The surface covered by the binder lay on a RelE/ParE family toxin from Pedobacter, a component of a type II toxin-antitoxin system. It comprised a helical face bearing several aromatic side chains, together with the adjoining strands and loops. A 65-residue minibinder lay across it with two helices.

Target sequence: MPLTIVWTETAKETYIYVLDYLDEFWGKKHVNNFIKKTDKVFKLVASNPQMFHNIYENDSVRKGLLHKNCAFLYRISEENIELLAFWDTRQEPFL

Starting binder sequence: RKKFLSSKERRAEVQRRRRAAKDEMLRRLSGASRADRDAILRDYRNAVRQVYRDARAELAEKELQ

Modelled complex:
């Protein structure tokens, strides 16, 4: 059974800031495509929480990739995938 | 007298500040305890929030001129 995705306040705001960057630089079409891709990744992580490497020893926090240019942190708990933050991994552009 | 950024310059400044905030967050996370991690992520969110607040304020002031 897939774990439940939970959004922290920080994750919500930082995700929006990534979307704002995409909209400003590339327009709404790219934002929509990014949202669709990220929804697929969230479903995969919910079903397979260990698909990304654990980069913090002794911690359930993992760094995932939504796209080759966007990373995020999430925490695995017994019933939840807690999204912690999102950020752009290079200056520009995405893709 | 204050000079306003062009659209290209404003975007570049936003990206520079976002990158700086990201780099600082990642630097702090590399040695952080679990207890410190939430504060580091919150500081990152607040830093990026301020970048966009500053950019919106500059643009709004420019458009009033």

None of these binders was made or assayed, and all structures and binding effects were computed. Each variant was compared with the parent sequence, the best design up to that point.

## S7K

After S7K, the binder was predicted to bind more tightly, and this variant became the parent sequence. Neither side chain at this first-helix position touched the target consistently. Elsewhere, binder M25 reached target A85, and binder L41 and Y44 reached target T10, suggesting an indirect effect.

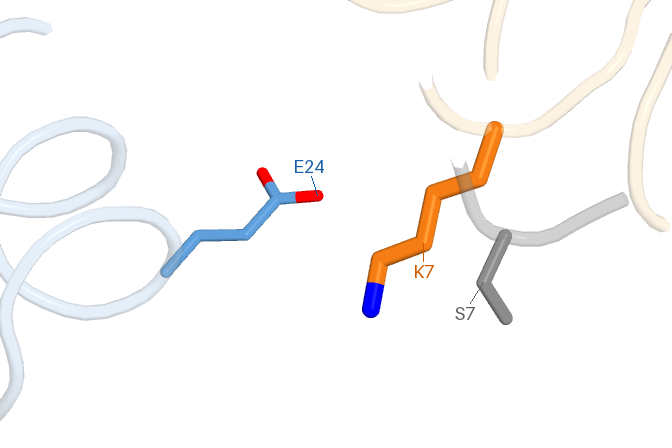
S7K near target E24, with the old side chain in gray, the new one in orange and target residues in blue. These views use one predicted model apiece and draw its polar contacts as dashes; some don't hold up in repeat predictions, and the text doesn't count them.

## L29M+A32H

The predicted effect of L29M+A32H was neutral, and the parent sequence was retained. Methionine rested against target Y56 as leucine had, while histidine in the binder's loop, like alanine, only grazed target D59.

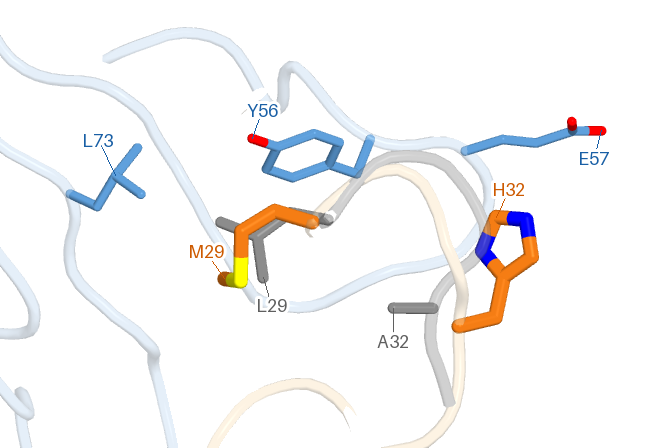
L29M+A32H with target Y56, E57 and L73.

## Q15F+R45Y

With Q15F+R45Y, the binder was expected to bind far less avidly, and no reliable complex was predicted. Binder Q15 had scarcely reached target Y21, whereas R45, in the second helix, had lain along target E9, T10 and E13 and hydrogen-bonded to T10. Removing a positive charge beside these glutamates was a plausible cost, although the substitutions were not separated.

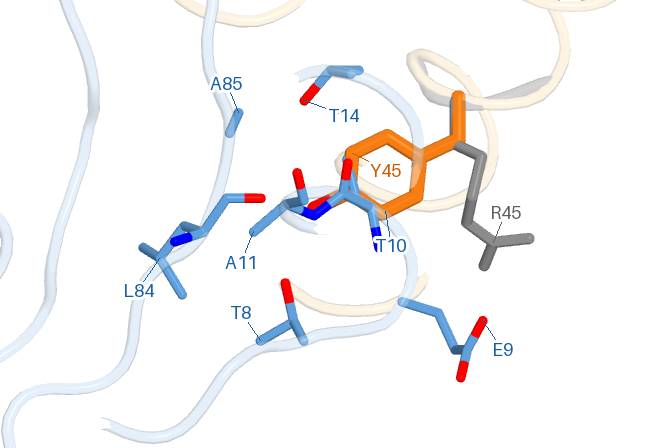
R45Y laid onto the parent's pose, with target residues including E9, T10 and T14.

## L41Y+Y44F

The L41Y+Y44F variant showed greatly reduced predicted binding, with no dependable placement. Binder L41 had fitted against target T10 and L84, and Y44 had hydrogen-bonded to the backbone of target F86. Phenylalanine lacks the hydroxyl for that bond, and tyrosine may have crowded the leucine site.

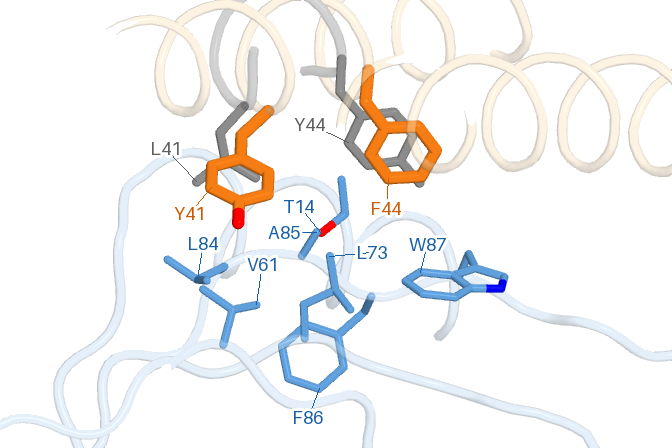
L41Y+Y44F with target residues including T14, L84 and F86.

## M25Y+Y52I

For M25Y+Y52I, predicted affinity fell sharply relative to the parent sequence, and the binder's position became uncertain. Binder M25 had nestled among target L73, A85 and W87, and Y52 had leaned on target Y17. Either a rigid ring replacing flexible methionine or the loss of the aromatic ring at 52 could have spoiled the fit.

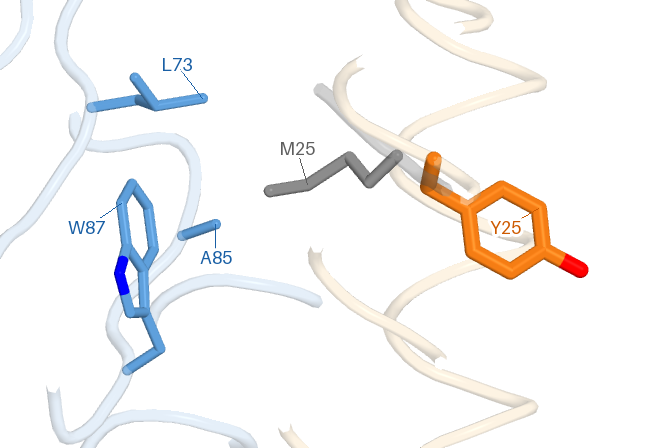
M25Y laid onto the parent's pose, with target L73, A85 and W87.

## K22M+S30V

After K22M+S30V, the binder was predicted to bind much more loosely, and no credible complex emerged. In the first helix, K22 had lain against target W87 and S30 against target Y56. Methionine removed a charge that can interact favorably with an aromatic ring, while branched valine is poorly suited to helices; either might have contributed.

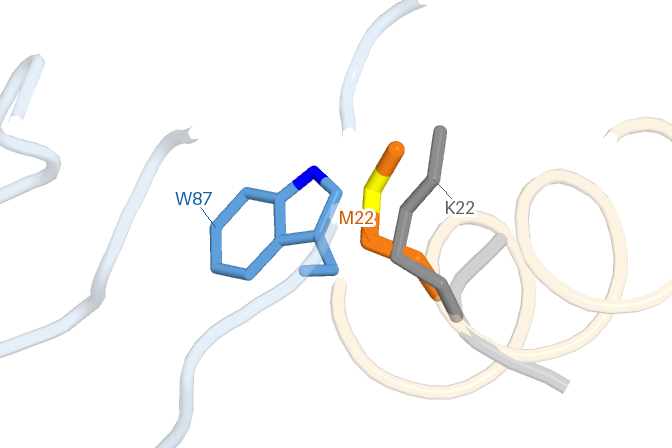
K22M beside target W87.

## R34Y+R37Y

In a word, the prediction for R34Y+R37Y was neutral, so the parent sequence stood. Both binder arginines had been close to the like charge of target R75, and R37 had formed a salt bridge with target D59. In a shifted pose, Y34 met target N58 and R75, and Y37 met target Y56 and V61. New packing and reduced repulsion may have offset the lost bridge.

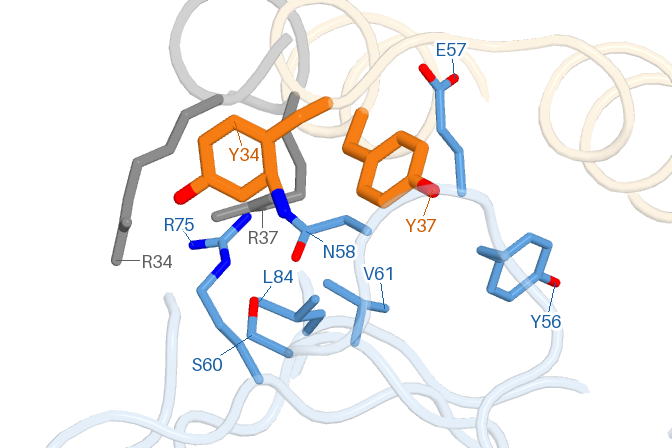
R34Y+R37Y with target residues including Y56, N58, V61 and R75.

## R42Q

With R42Q, the binder was expected to bind far less avidly, and it could no longer be placed reliably. This second-helix arginine had only brushed target T10, so its contacts did not explain the size of the loss.

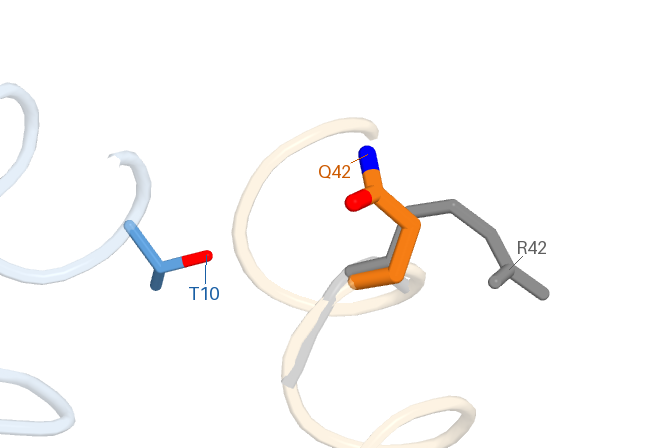
R42Q near target T10.

## A32V

The A32V variant showed reduced predicted binding. The binder's loop lost its marginal contact with target D59, and the pose shifted, separating binder M25 from target L73 and A85. Similar changes had accompanied the neutral R34Y+R37Y, so they were an incomplete explanation.

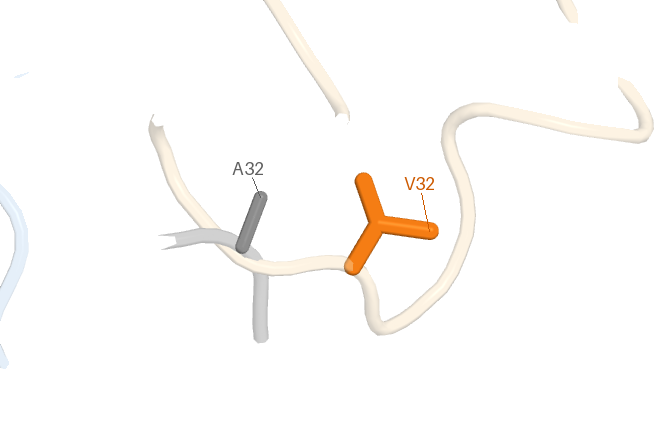
A32V, with no target residue close enough to be drawn.

## R45I+R49E

With R45I+R49E, computed affinity dropped steeply, and no trustworthy pose was obtained. Binder R45 had contacted target E9, T10 and E13, and R49 had formed a salt bridge with E13. The pair removed both positive charges and introduced a negative one, which this acidic patch probably repelled.

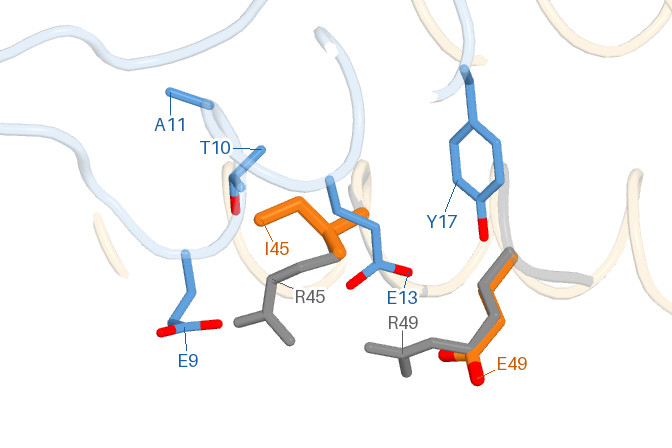
R45I+R49E laid onto the parent's pose, with target residues including E9, T10 and E13.

## E9R+K22L

After E9R+K22L, the binder was predicted to bind far more loosely, without a well-defined placement. Binder E9 had made no lasting contact, whereas K22 had rested on target W87. As with methionine, an uncharged side chain at 22 accompanied a large loss, but again it was not the only change.

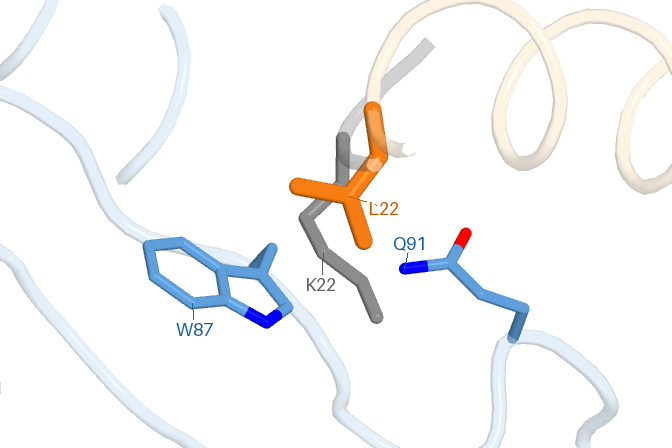
K22L with target W87 and Q91.

## R11H+R45T

The predicted verdict on R11H+R45T was much worse, and the complex was left unresolved. Binder R11 had lain against target F25, and R45 against target E9, T10 and E13. Both replacements were shorter and largely uncharged, and probably could not preserve those interactions.

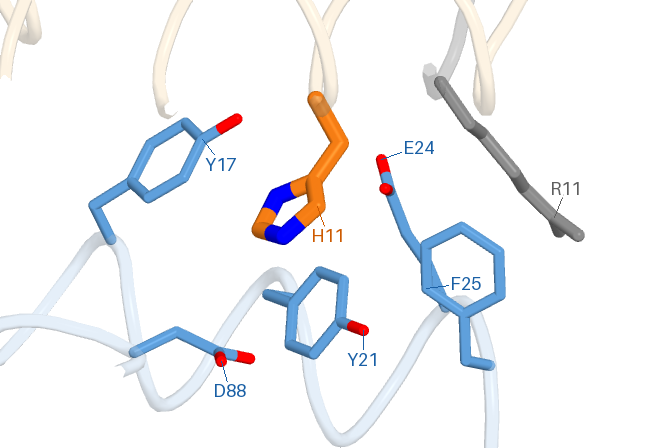
R11H with target residues including Y21, E24 and F25.

## K22A

With K22A, the binder was predicted to bind less avidly. Alanine still touched target W87, but binder L29 lost target Y56, and binder Y44 and R45 lost target T10 and E9, respectively. This single substitution suggested that the length or charge of lysine mattered beyond simple contact with the ring.

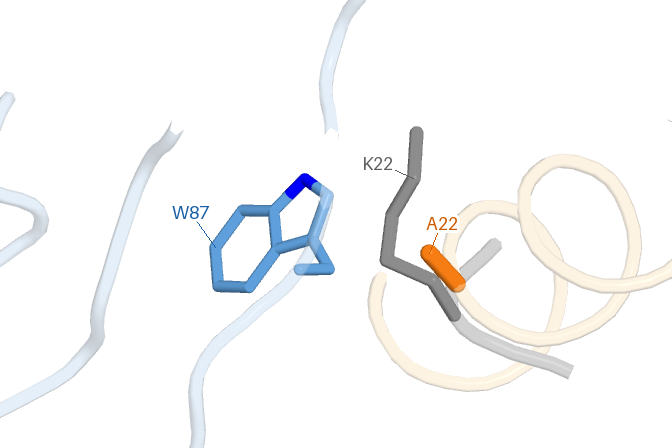
K22A beside target W87.

## A32V+Y44H

The A32V+Y44H variant showed much weaker predicted binding and no convincing pose. Binder Y44 had contacted target T10, T14 and A85 while bonding to the F86 backbone, which the shorter histidine might not reach. Because A32V alone had cost less, Y44H probably added to the loss.

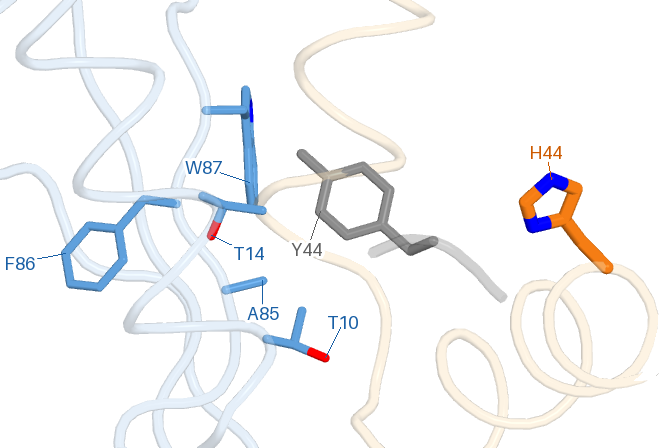
Y44H laid onto the parent's pose, with target T10, T14, A85, F86 and W87.

## K7R

For K7R, predicted affinity was neither raised nor lowered, and lysine was kept. The substitution conserved the positive charge, and neither residue engaged the target consistently.

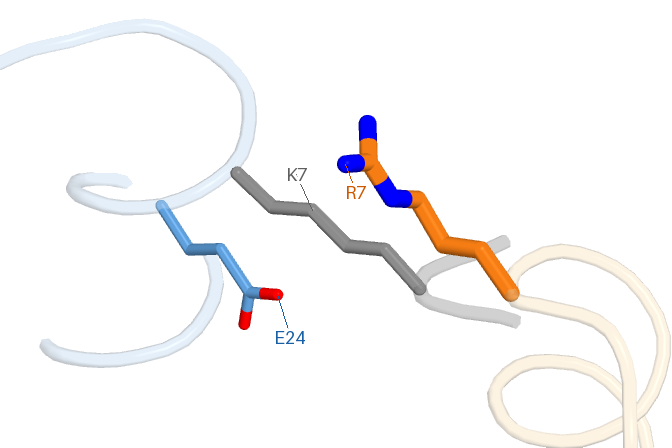
K7R near target E24.

## R11D

After R11D, the binder was expected to bind more loosely. Arginine had lain against target F25, whereas aspartate found no stable partner. Its short side chain presumably fell short of the ring, and its charge may have been unfavorable near target E24.

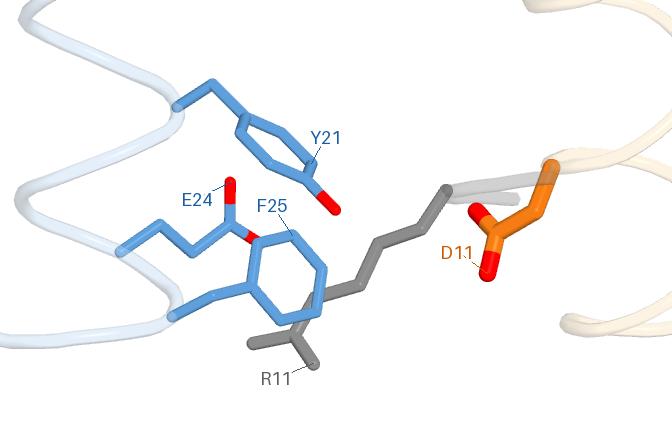
R11D with target Y21, E24 and F25.

## K22R+Y52F

In short, the prediction for K22R+Y52F was far better, and this variant became the parent sequence. Binder R22 retained the contact with target W87, reached E92, formed a salt bridge with D88, and hydrogen-bonded to the backbone of D88, R90 and Q91. Arginine's guanidinium group can donate hydrogen bonds in several directions, which apparently suited this stretch of the target.

Binder F52 kept target Y17 and added D20 and Y21. The pose also shifted, bringing binder K7 and R10 against target F25 and pairing R10 with target E24. The gain could not be assigned to either substitution alone.

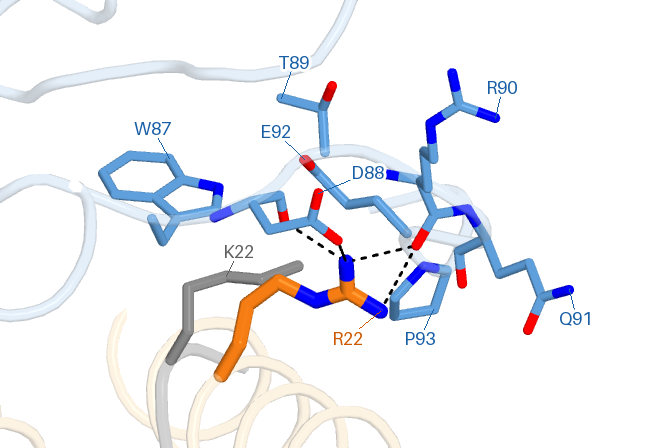
K22R with target residues including W87, D88, R90, Q91 and E92.

## Q15E+R19N

With Q15E+R19N, the binder was predicted to bind more avidly, and both substitutions were carried forward. Binder E15 added a hydrogen bond to the existing contact with target Y21. Binder R19 had paired with target D88 and bonded to the R90 backbone, but had also sat close to the positive charge of R90. N19 instead hydrogen-bonded to target Q91, and binder R18 took over the salt bridge to D88. The pair may thus have relieved repulsion while keeping D88 engaged.

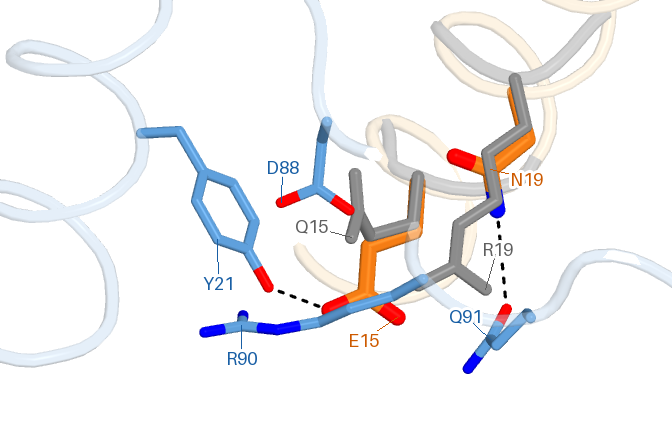
Q15E+R19N with target Y21, D88, R90 and Q91.

## N19R+A35G

The N19R+A35G variant showed greatly reduced predicted binding. The restored arginine lost the hydrogen bond to target Q91, and binder R18 lost its salt bridge with target D88. Neither alanine nor glycine at binder position 35 made persistent contact with the target, but glycine may have destabilized the second helix, so the arginine was not necessarily responsible alone.

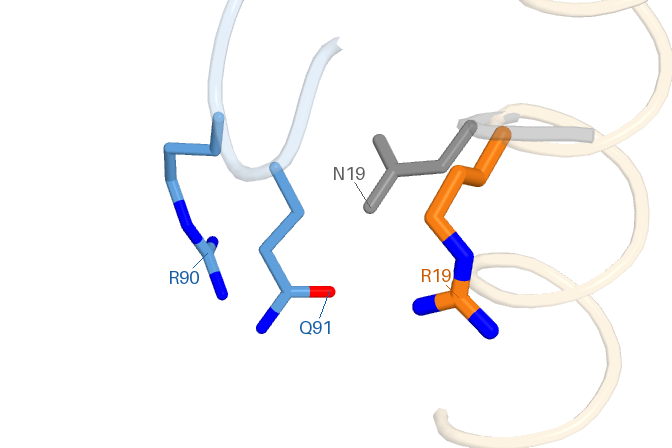
N19R with target R90 and Q91.

## Requirements of the target surface

The best design carried S7K+Q15E+R19N+K22R+Y52F. It was predicted to bind far better than the starting sequence, with a confidently modelled interface.

Final binder sequence: RKKFLSKKERRAEVERRRNAARDEMLRRLSGASRADRDAILRDYRNAVRQVFRDARAELAEKELQ

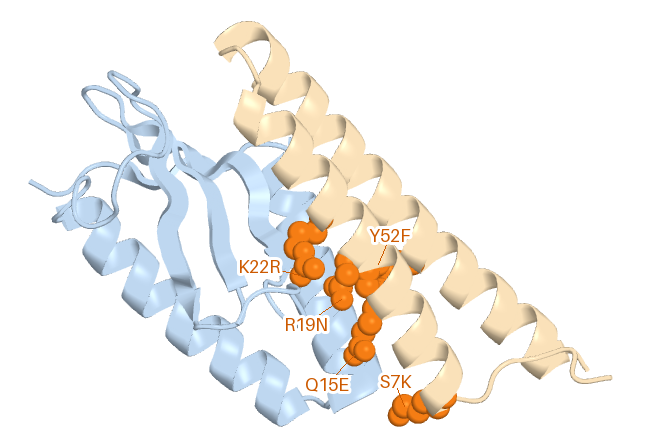
The final complex, with the target in pale blue, the binder in pale orange and side chains that differ from the start as orange spheres.

Along the binder's first helix, the predictions favored long, basic side chains at 7, 10 and 11, around target E24 and F25. They also favored arginine at 22, against target W87 and the backbone beyond it. Glutamate at 15 and asparagine at 19, introduced together, supplied hydrogen bonds to target Y21 and Q91, with binder R18 meeting target D88. Binder M25 and L26 provided hydrophobic cover for target W87.

Along the second helix, the preferred designs kept leucine at 41 against the target's strands, tyrosine at 44 bonded to the target F86 backbone, and arginines at 45 and 49 facing target E13. Phenylalanine at 52 lay against target Y17 and Y21. Positions 29, 34 and 37 appeared more tolerant.

The predictions argued against aspartate at 11, alanine at 22, valine at 32 and glutamine at 42, each unfavorable alone. On the weaker evidence of paired substitutions, they also argued against replacing Y44 or R45, placing a hydrophobic residue at 22, or introducing tyrosine at 25 or 41.